# Substitutions in a minibinder against a tunicamycin resistance protein

The target was the ATP-binding tunicamycin resistance protein from Ktedonobacterales.

Target sequence: MIILINGSFAVGKTTTAELLVQRLYHSMLYDPEVVGAGLAHIARSIEKFEDFQDLTAWRPLVVETARVLKQVYGRTLVMPMTIWHRPYFEEITAGLRQVDPQLYHFCLTAREETLYARLEQRQHEHTVESLAWIRERFQRCLAAFESPAFATHIPTDEKSPAEIVEEILCQIR

Starting binder sequence: GSERRRRFRRLRRYLRRLLRGNDLALDFLEDYYDYYYGDDDDDEDAFTEENFRYFANFGFQLVDIFVRR

Computed backbone of the complex, before any changes:
Amino acid sequence: MIILINGSFAVGKTTTAELLVQRLYHSMLYDPEVVGAGLAHIARSIEKFEDFQDLTAWRPLVVETARVLKQVYGRTLVMPMTIWHRPYFEEITAGLRQVDPQLYHFCLTAREETLYARLEQRQHEHTVESLAWIRERFQRCLAAFESPAFATHIPTDEKSPAEIVEEILCQIR
Amino acid sequence: GSERRRRFRRLRRYLRRLLRGNDLALDFLEDYYDYYYGDDDDDEDAFTEENFRYFANFGFQLVDIFVRR
Repeated sequence: MIILINGSFAVGKTTTAELLVQRLYHSMLYDPEVVGAGLAHIARSIEKFEDFQDLTAWRPLVVETARVLKQVYGRTLVMPMTIWHRPYFEEITAGLRQVDPQLYHFCLTAREETLYARLEQRQHEHTVESLAWIRERFQRCLAAFESPAFATHIPTDEKSPAEIVEEILCQIR
Repeated sequence: GSERRRRFRRLRRYLRRLLRGNDLALDFLEDYYDYYYGDDDDDEDAFTEENFRYFANFGFQLVDIFVRR
């Protein structure tokens, strides 16, 4: 089984993924954006990029890393990531489905004000530039994730992490 | 010139504070910054609005990865 936990930053996808691994027998966390950070370092003299996900090798490497992890460890993969660009999402999910046909996708959603409140709990100071960047990115993610292409949606605004995990467990039985 | 460079240094300082306590994330941030913007005889052409956007995106992706979400 492969379980994708999608959503904008600050939505709680990493917390949800970690709790889900604690609840799933024979599972492990695989964060494909960590692969992106490493690839950015490797390719830094070859390919300039705005986003890790735009690196030519990132999308194939996400899939091949999942394949190797499945072959070596044989565990359920729980994969937290923010992927809002539909062509990339479709490329990755198509590849992952060939690795394991038991593929689930959950998109954690929240209202914009909820995301700001969660962000503020961790940070007390922002620059004018960082706030503008954060707002633009939240708005872009929220707009993209309205699409049913990113089903299954799980609203998080009025739910604890444990409640979110229970909803996921009920759907993956 | 120096105002453009100061803007990049302010963002770097802000990101370092967000990533405090995460050595791996800080290593990625510092390596990226030193590679693209760290040369002392550097070209002021590196400090463009486009490159600031690239740096901001990279830094906030590291925050999203390594600061619990």

All structures and binding effects described here were computed rather than measured.

## Step 1

The binder was changed from tyrosine 35 to isoleucine (helix 2) and tyrosine 54 to lysine (helix 3). Tyr35 had rested against target Arg44 and Ser45, and Tyr54 against target Lys48, Phe49 and Glu50. Predicted affinity decreased. No reliable pose emerged, although losing aromatic surface is a plausible cause.

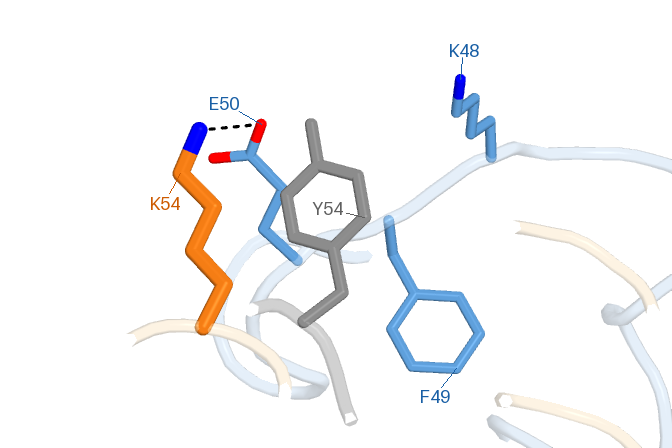
Tyrosine 54 to lysine, with the old side chain gray, the new one orange, and target Lys48, Phe49 and Glu50 blue. Throughout, dashed lines are the polar contacts of just the one model drawn; the text follows the consensus of the predictions, so the two can differ.

## Step 2

The substitutions were tyrosine 32 to leucine (helix 2), with phenylalanine 52 to histidine and arginine 68 to tyrosine (helix 3). On the target, Tyr32 had grazed Phe49, Phe52 had leaned on Glu129, and Arg68 had a salt bridge to Glu18 and a backbone hydrogen bond to Arg122.

Predicted affinity held steady. Leu32 found no lasting contact, His52 hydrogen-bonded to target Glu129, and Tyr68 kept the backbone bond while covering target Phe9 and Leu119. These gains may have offset the lost salt bridge and hydrogen bonds elsewhere.

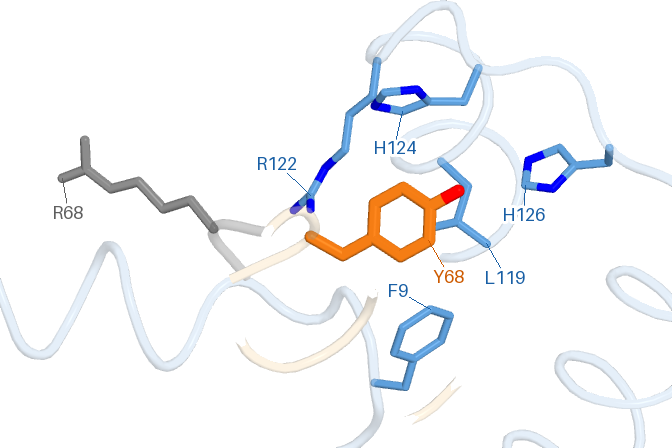
Arginine 68 to tyrosine near target Phe9, Leu119 and Arg122, with the old binder overlaid on the new pose.

## Step 3

Leucine 18 to phenylalanine (helix 1) accompanied phenylalanine 58 to leucine and aspartate 64 to lysine (helix 3). Leu18 had touched target Gln123, Phe58 target Phe49 and Phe52, and Asp64 target Phe9, close to the like-charged Glu33. Predicted affinity fell. The pose was uncertain, and any relief of charge repulsion apparently failed to offset the other effects.

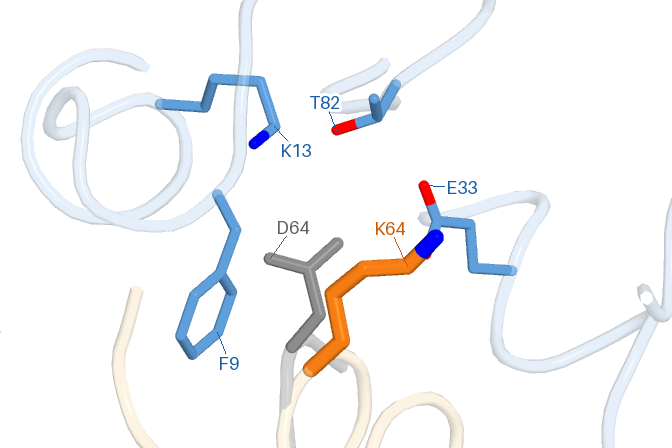
Aspartate 64 to lysine beside target Phe9, Lys13 and Glu33.

## Step 4

Helix 3 received asparagine 51 to glutamine, phenylalanine 60 to serine and isoleucine 65 to tyrosine. Asn51 had hydrogen-bonded to target Lys48. Phe60 had covered target Ser130, Trp133 and Ile134, and Ile65 target Glu33, Val34 and Phe52. The result was a decrease in predicted affinity, with no dependable pose. Serine may have left a greasy patch uncovered, or tyrosine may have been too bulky.

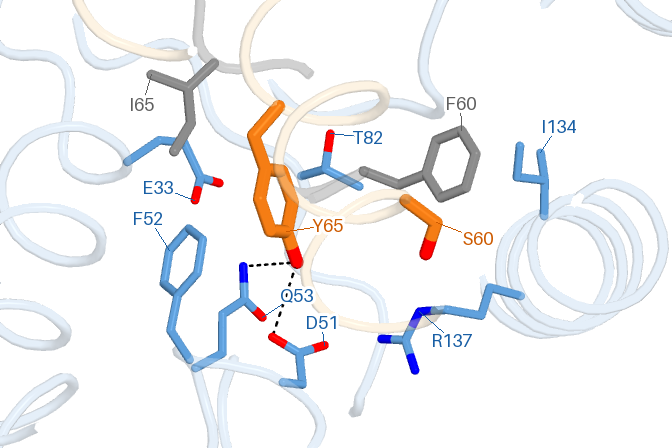
Isoleucine 65 to tyrosine and phenylalanine 60 to serine near target Glu33, Phe52 and Ile134.

## Step 5

This step paired tyrosine 14 to leucine (helix 1) with phenylalanine 28 to leucine (helix 2). Tyr14 had hydrogen-bonded to target Gln123 and His126 and lain along Glu125, His126 and Ser130, while Phe28 covered target Ala37 and Gly38. Predicted affinity was about unchanged. Without a trustworthy pose, this was weak evidence that the rings were dispensable.

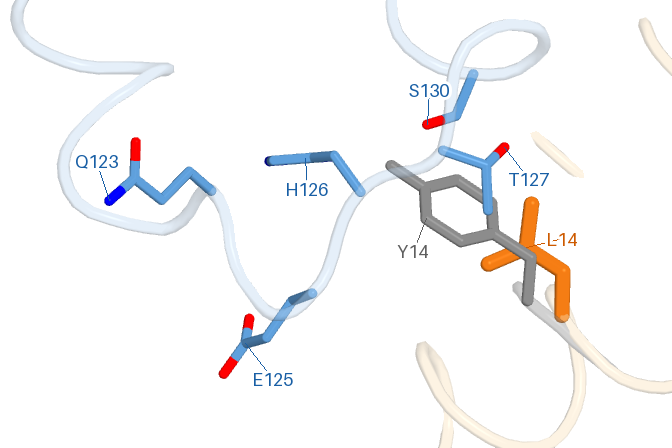
Tyrosine 14 to leucine beside target Gln123, Glu125, His126 and Ser130.

## Step 6

Alanine 56 to valine and arginine 68 to phenylalanine both altered helix 3. Ala56 had touched target Trp133, and Arg68 had engaged target Glu18 and Arg122.

Predicted affinity hardly moved. Val56 made no persistent contact, while Phe68 kept the backbone bond and met target Phe9, His124, His126 and Ile134. Binder Arg69 took over the salt bridge to target Glu18, perhaps cushioning the swap.

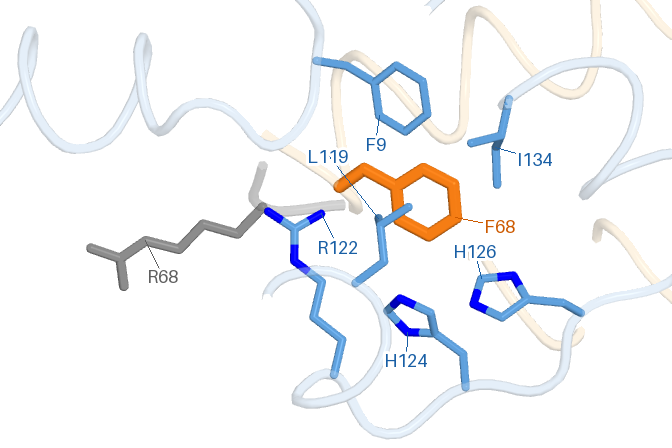
Arginine 68 to phenylalanine near target Phe9, His124, His126 and Ile134, with the old binder overlaid on the new pose.

## Step 7

Next came arginine 17 to alanine (helix 1) and arginine 69 to histidine (the terminal loop). Arg17 had formed a salt bridge with target Glu125, and Arg69 had bonded backbone to backbone with target Gly12, Lys13 and Thr14. Predicted affinity stayed level, but the pose was too uncertain to explain why.

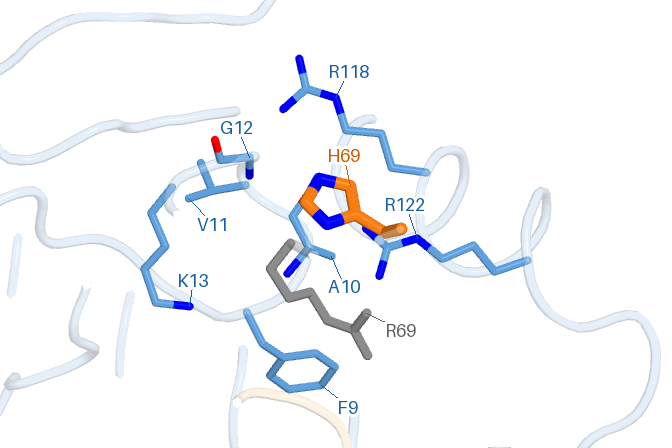
Arginine 69 to histidine near target Gly12 and Lys13, with the variant overlaid on the earlier pose.

## Step 8

Arginine 10 to histidine (helix 1) joined asparagine 57 to phenylalanine and glutamine 61 to arginine (helix 3). Arg10 had only brushed target Glu129. Asn57 had touched target Glu50 and hydrogen-bonded to Trp133, and Gln61 had hydrogen-bonded to target Asp51 and the Phe52 backbone. Predicted affinity dropped, and no convincing pose was found. The larger helix 3 residues may have disrupted closely fitted hydrogen bonds.

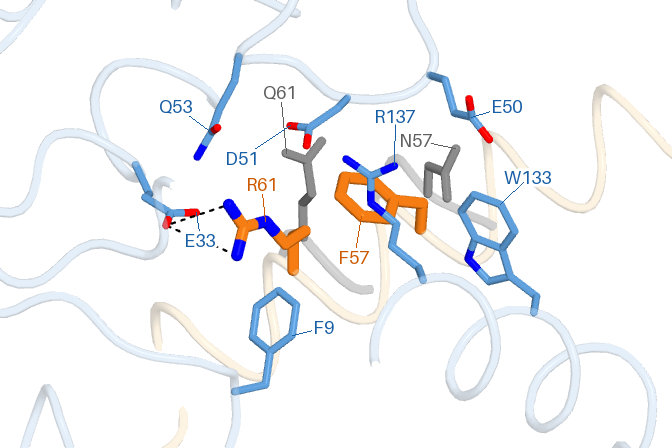
Glutamine 61 to arginine and asparagine 57 to phenylalanine near target Glu50, Asp51 and Trp133.

## Step 9

Arginine 10 to glutamate and arginine 68 to glutamate reversed charges in helices 1 and 3. Arg10 had skimmed target Glu129, and Arg68 had bound target Glu18 and Arg122. There was little change in predicted affinity. Glu10 lacked a stable contact and Glu68 only grazed target Arg122, suggesting that neither positive charge was essential.

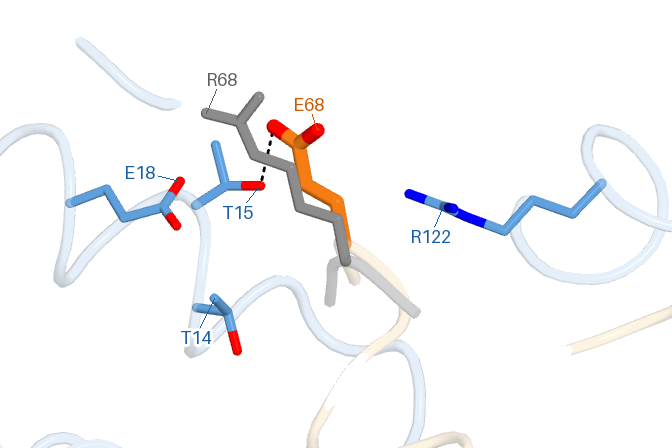
Arginine 68 to glutamate near target Glu18 and Arg122.

## Step 10

Aspartate 31 to tyrosine (helix 2) came with arginine 53 to lysine and isoleucine 65 to asparagine (helix 3). Asp31 had hydrogen-bonded to target His41, Arg53 had paired with target Glu50, and Ile65 had nestled against target Glu33, Val34 and Phe52. Predicted affinity declined. The pose was unresolved, but a polar amide plausibly suited isoleucine's largely nonpolar site poorly.

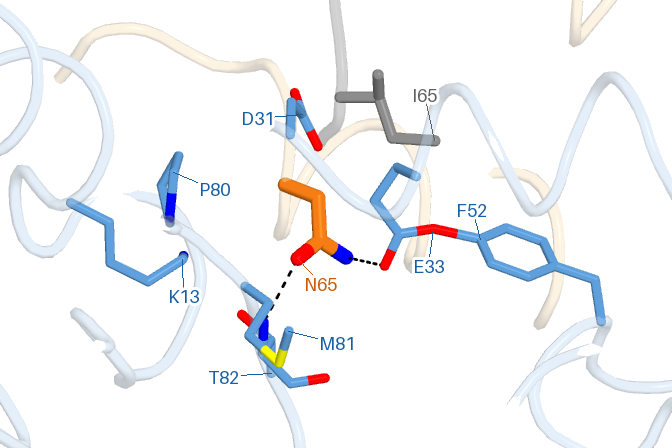
Isoleucine 65 to asparagine near target Glu33 and Phe52.

## Step 11

The substitutions were tyrosine 35 to glutamate (helix 2) and phenylalanine 58 to tyrosine (helix 3). Tyr35 had lain against target Arg44 and Ser45, and Phe58 against target Phe49 and Phe52.

Predicted affinity increased, making this the parent sequence. Glu35 touched target Ser45, while Tyr58 kept both aromatic neighbors and reached target Ala40. Binder Leu62 now met target Phe52, and binder Gln61 touched target Trp133 and traded its Asp51 hydrogen bond for one to the Glu50 backbone. Fuller aromatic packing or an acid near target Arg44 could each have helped.

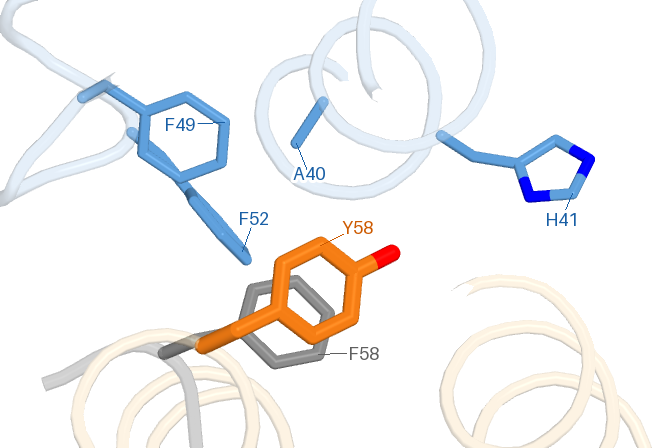
Phenylalanine 58 to tyrosine among target Ala40, Phe49 and Phe52.

## Step 12

Helix 3 took phenylalanine 60 to methionine and arginine 68 to leucine. In the new parent, Phe60 had contacted target Glu129, Ser130 and Trp133. Arg68 had touched target Phe9 and Ile134, hydrogen-bonding to Gln123 and, through the backbone, Arg122.

Predicted affinity remained similar, so the parent stayed. Met60 lay on target Trp133 and Ile134, and Leu68 on target Phe9 and Leu119, with the backbone bond intact. Nonpolar packing may have balanced the lost contacts.

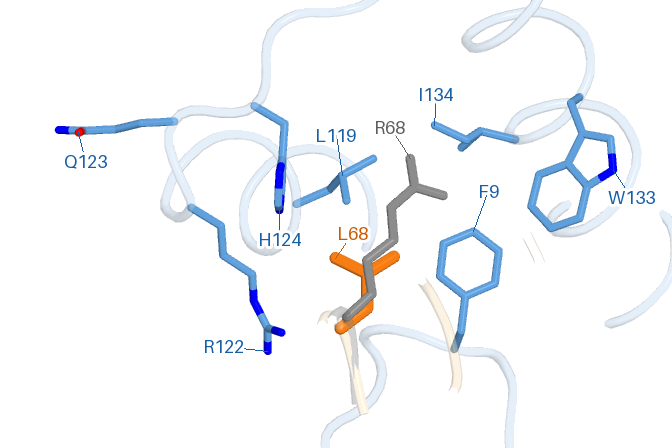
Arginine 68 to leucine near target Phe9, Leu119 and Arg122.

## Step 13

Phenylalanine 28 to glutamine (helix 2) was combined with phenylalanine 52 to arginine and tyrosine 58 to valine (helix 3). The binder's Phe28 had covered target Ala37, Gly38 and His41, its Phe52 target Glu129, and its Tyr58 target Ala40, Phe49 and Phe52.

Predicted affinity went down. Gln28 retained only target His41 and Val58 only target Phe49. Arg52 gained a salt bridge to target Glu129, but those from binder Arg53 and Asp64 vanished. Reduced packing probably contributed.

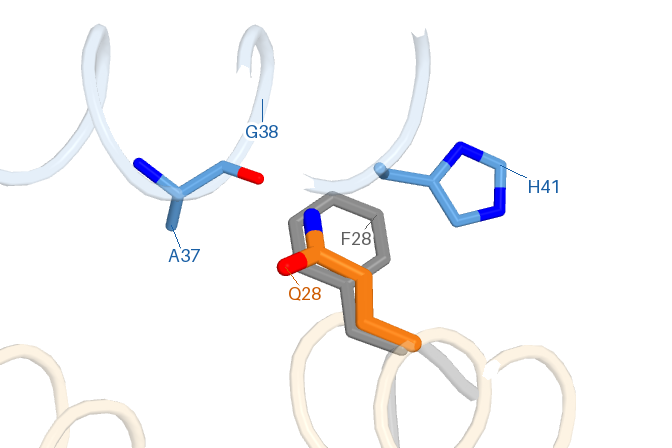
Phenylalanine 28 to glutamine beside target Ala37, Gly38 and His41.

## Step 14

This step made phenylalanine 28 to tyrosine (helix 2) and aspartate 64 to glutamate (helix 3). Phe28 had covered target Ala37, Gly38 and His41, while Asp64 by now touched target Trp133 and formed a salt bridge with Arg137.

Predicted affinity rose, and both substitutions entered the parent sequence. Tyr28 kept the same neighbors, and Glu64 added target Phe9 to its existing contacts. Glutamate's extra methylene may have allowed both packing and charge pairing, though its effect was not isolated.

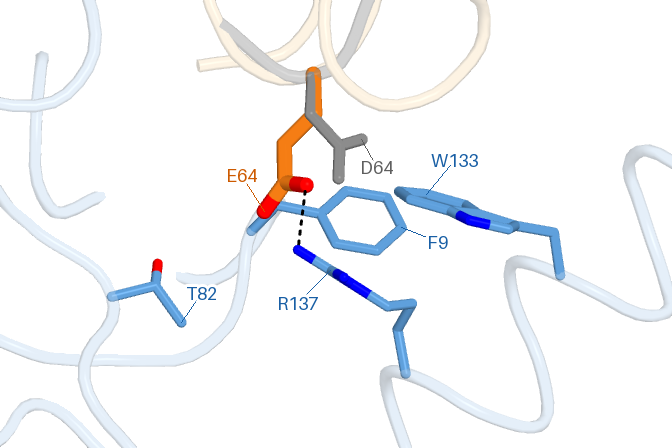
Aspartate 64 to glutamate among target Phe9, Trp133 and Arg137.

## Step 15

Leucine 62 to valine and isoleucine 65 to threonine both lay in helix 3. Each original residue had pressed against target Phe52, and Ile65 also against target Glu33 and Val34.

Predicted affinity decreased sharply. Val62 scarcely reached target Phe52, Thr65 lost it, and binder Glu64 lost its salt bridge. The shorter side chains probably left that ring poorly buried.

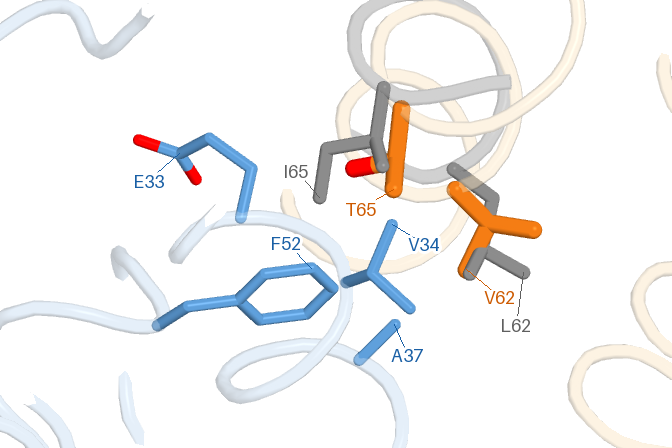
Isoleucine 65 to threonine and leucine 62 to valine near target Glu33, Val34 and Phe52.

## Step 16

Arginine 53 to serine and glutamine 61 to leucine were also in helix 3. Arg53 had a salt bridge to target Glu50, and Gln61 had hydrogen-bonded to the backbone of target Glu50 and Phe52. A large decrease in predicted affinity followed, with no credible pose. Serine cannot form a salt bridge and leucine's side chain cannot hydrogen-bond, so the grip on this loop likely failed.

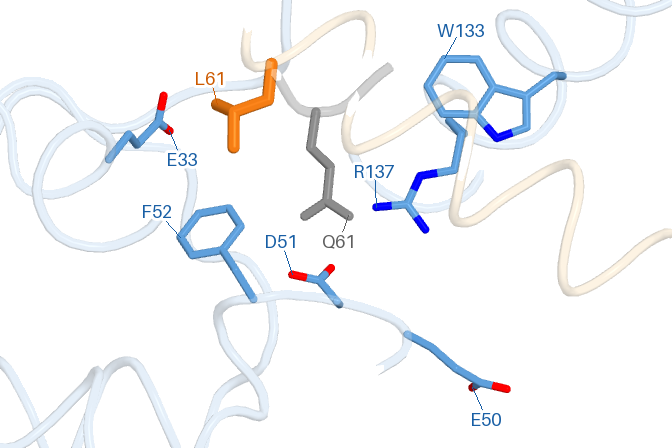
Glutamine 61 to leucine near target Glu50, Asp51 and Phe52.

## Step 17

Helix 3 received alanine 56 to leucine, phenylalanine 60 to methionine and arginine 68 to leucine. Ala56 had no consistent contact in this parent, and Phe60 had touched target Glu129, Ser130 and Trp133. Arg68 had lain on target Phe9, Leu119 and Ile134, with hydrogen bonds to Arg122 and Gln123.

Predicted affinity increased, giving a new parent sequence. Leu56 reached target Glu129 and Trp133, Met60 covered target Ser130, Trp133 and Ile134, and Leu68 kept target Phe9, Leu119 and the backbone bond. The latter two substitutions were neutral in step 12, which suggested that leucine at 56 helped by spanning a gap that valine had not. The parents differed, however, so this remained an inference.

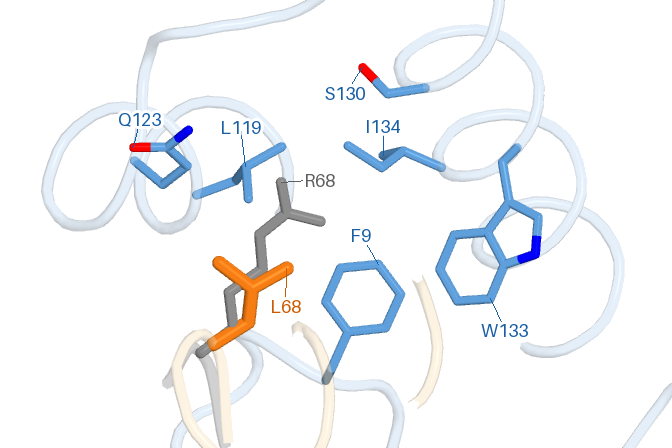
Arginine 68 to leucine near target Phe9, Leu119 and Ile134.

## Step 18

Tyrosine 14 to glutamate (helix 1) was paired with tyrosine 36 to phenylalanine (helix 2). Tyr14 had lain along target Glu125 to Thr127, hydrogen-bonding to Ser130 and the Glu125 backbone. Tyr36 had hydrogen-bonded to the backbone of target Arg44.

Predicted affinity was essentially unchanged, and the parent was retained. Glu14 hydrogen-bonded to target Thr127 and Ser130, while Phe36 rested on target Arg44 and Ser45. The new contacts apparently compensated for the old.

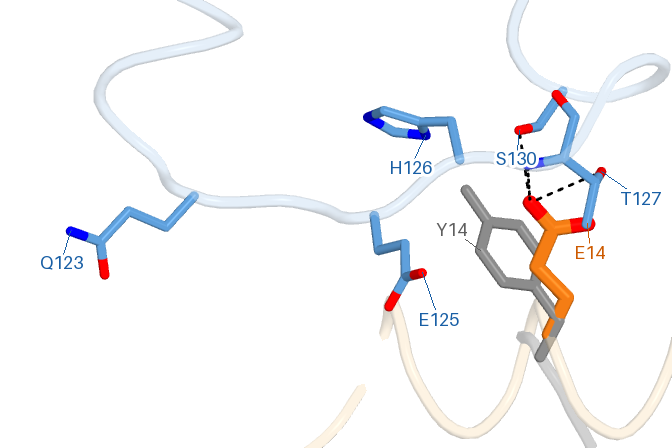
Tyrosine 14 to glutamate beside target Glu125, Thr127 and Ser130.

## The final design and the target's preferences

The best design came from step 17 and also carried the substitutions from steps 11 and 14. Its interface was confidently modelled, and its predicted affinity was far above that of the start.

Final binder sequence: GSERRRRFRRLRRYLRRLLRGNDLALDYLEDYYDEYYGDDDDDEDAFTEENFRYFLNYGMQLVEIFVLR

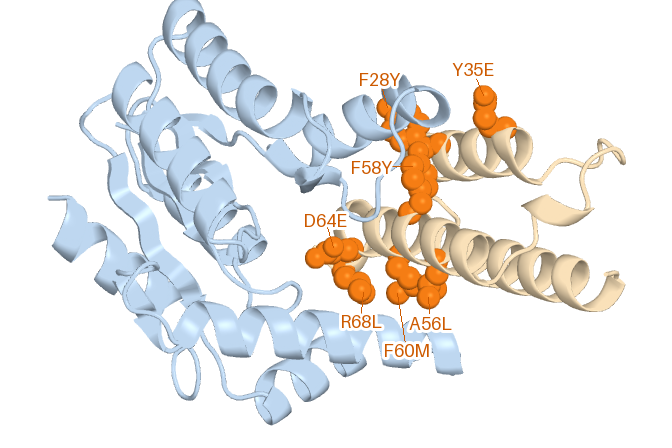
The final complex, with the target pale blue, the binder pale orange and the substituted side chains as orange spheres.

The predictions favored a binder whose helix 3 covered the target's aromatic residues. Binder Tyr58, Leu62 and Ile65 surrounded target Phe52, while binder Leu56 and Met60 lay on target Trp133. On helix 2, a ring at position 28 suited the flat surface at target Ala37 and Gly38.

The favored polar partners were binder Gln61 for the target backbone at Glu50 and Phe52, Arg53 for target Glu50, Glu64 for target Arg137, and Glu35, which finally formed a salt bridge with target Arg44. Binder positions 14 and 68 tolerated varied chemistry.

Since substitutions always came in groups, these preferences were inferred. The clearest things to avoid, judging by predicted affinity, were shortening the binder's side chains at 62 and 65 together and removing the polar grip of Arg53 and Gln61. Variants that lost the ring at 58 or replaced Ile65 also consistently fared worse.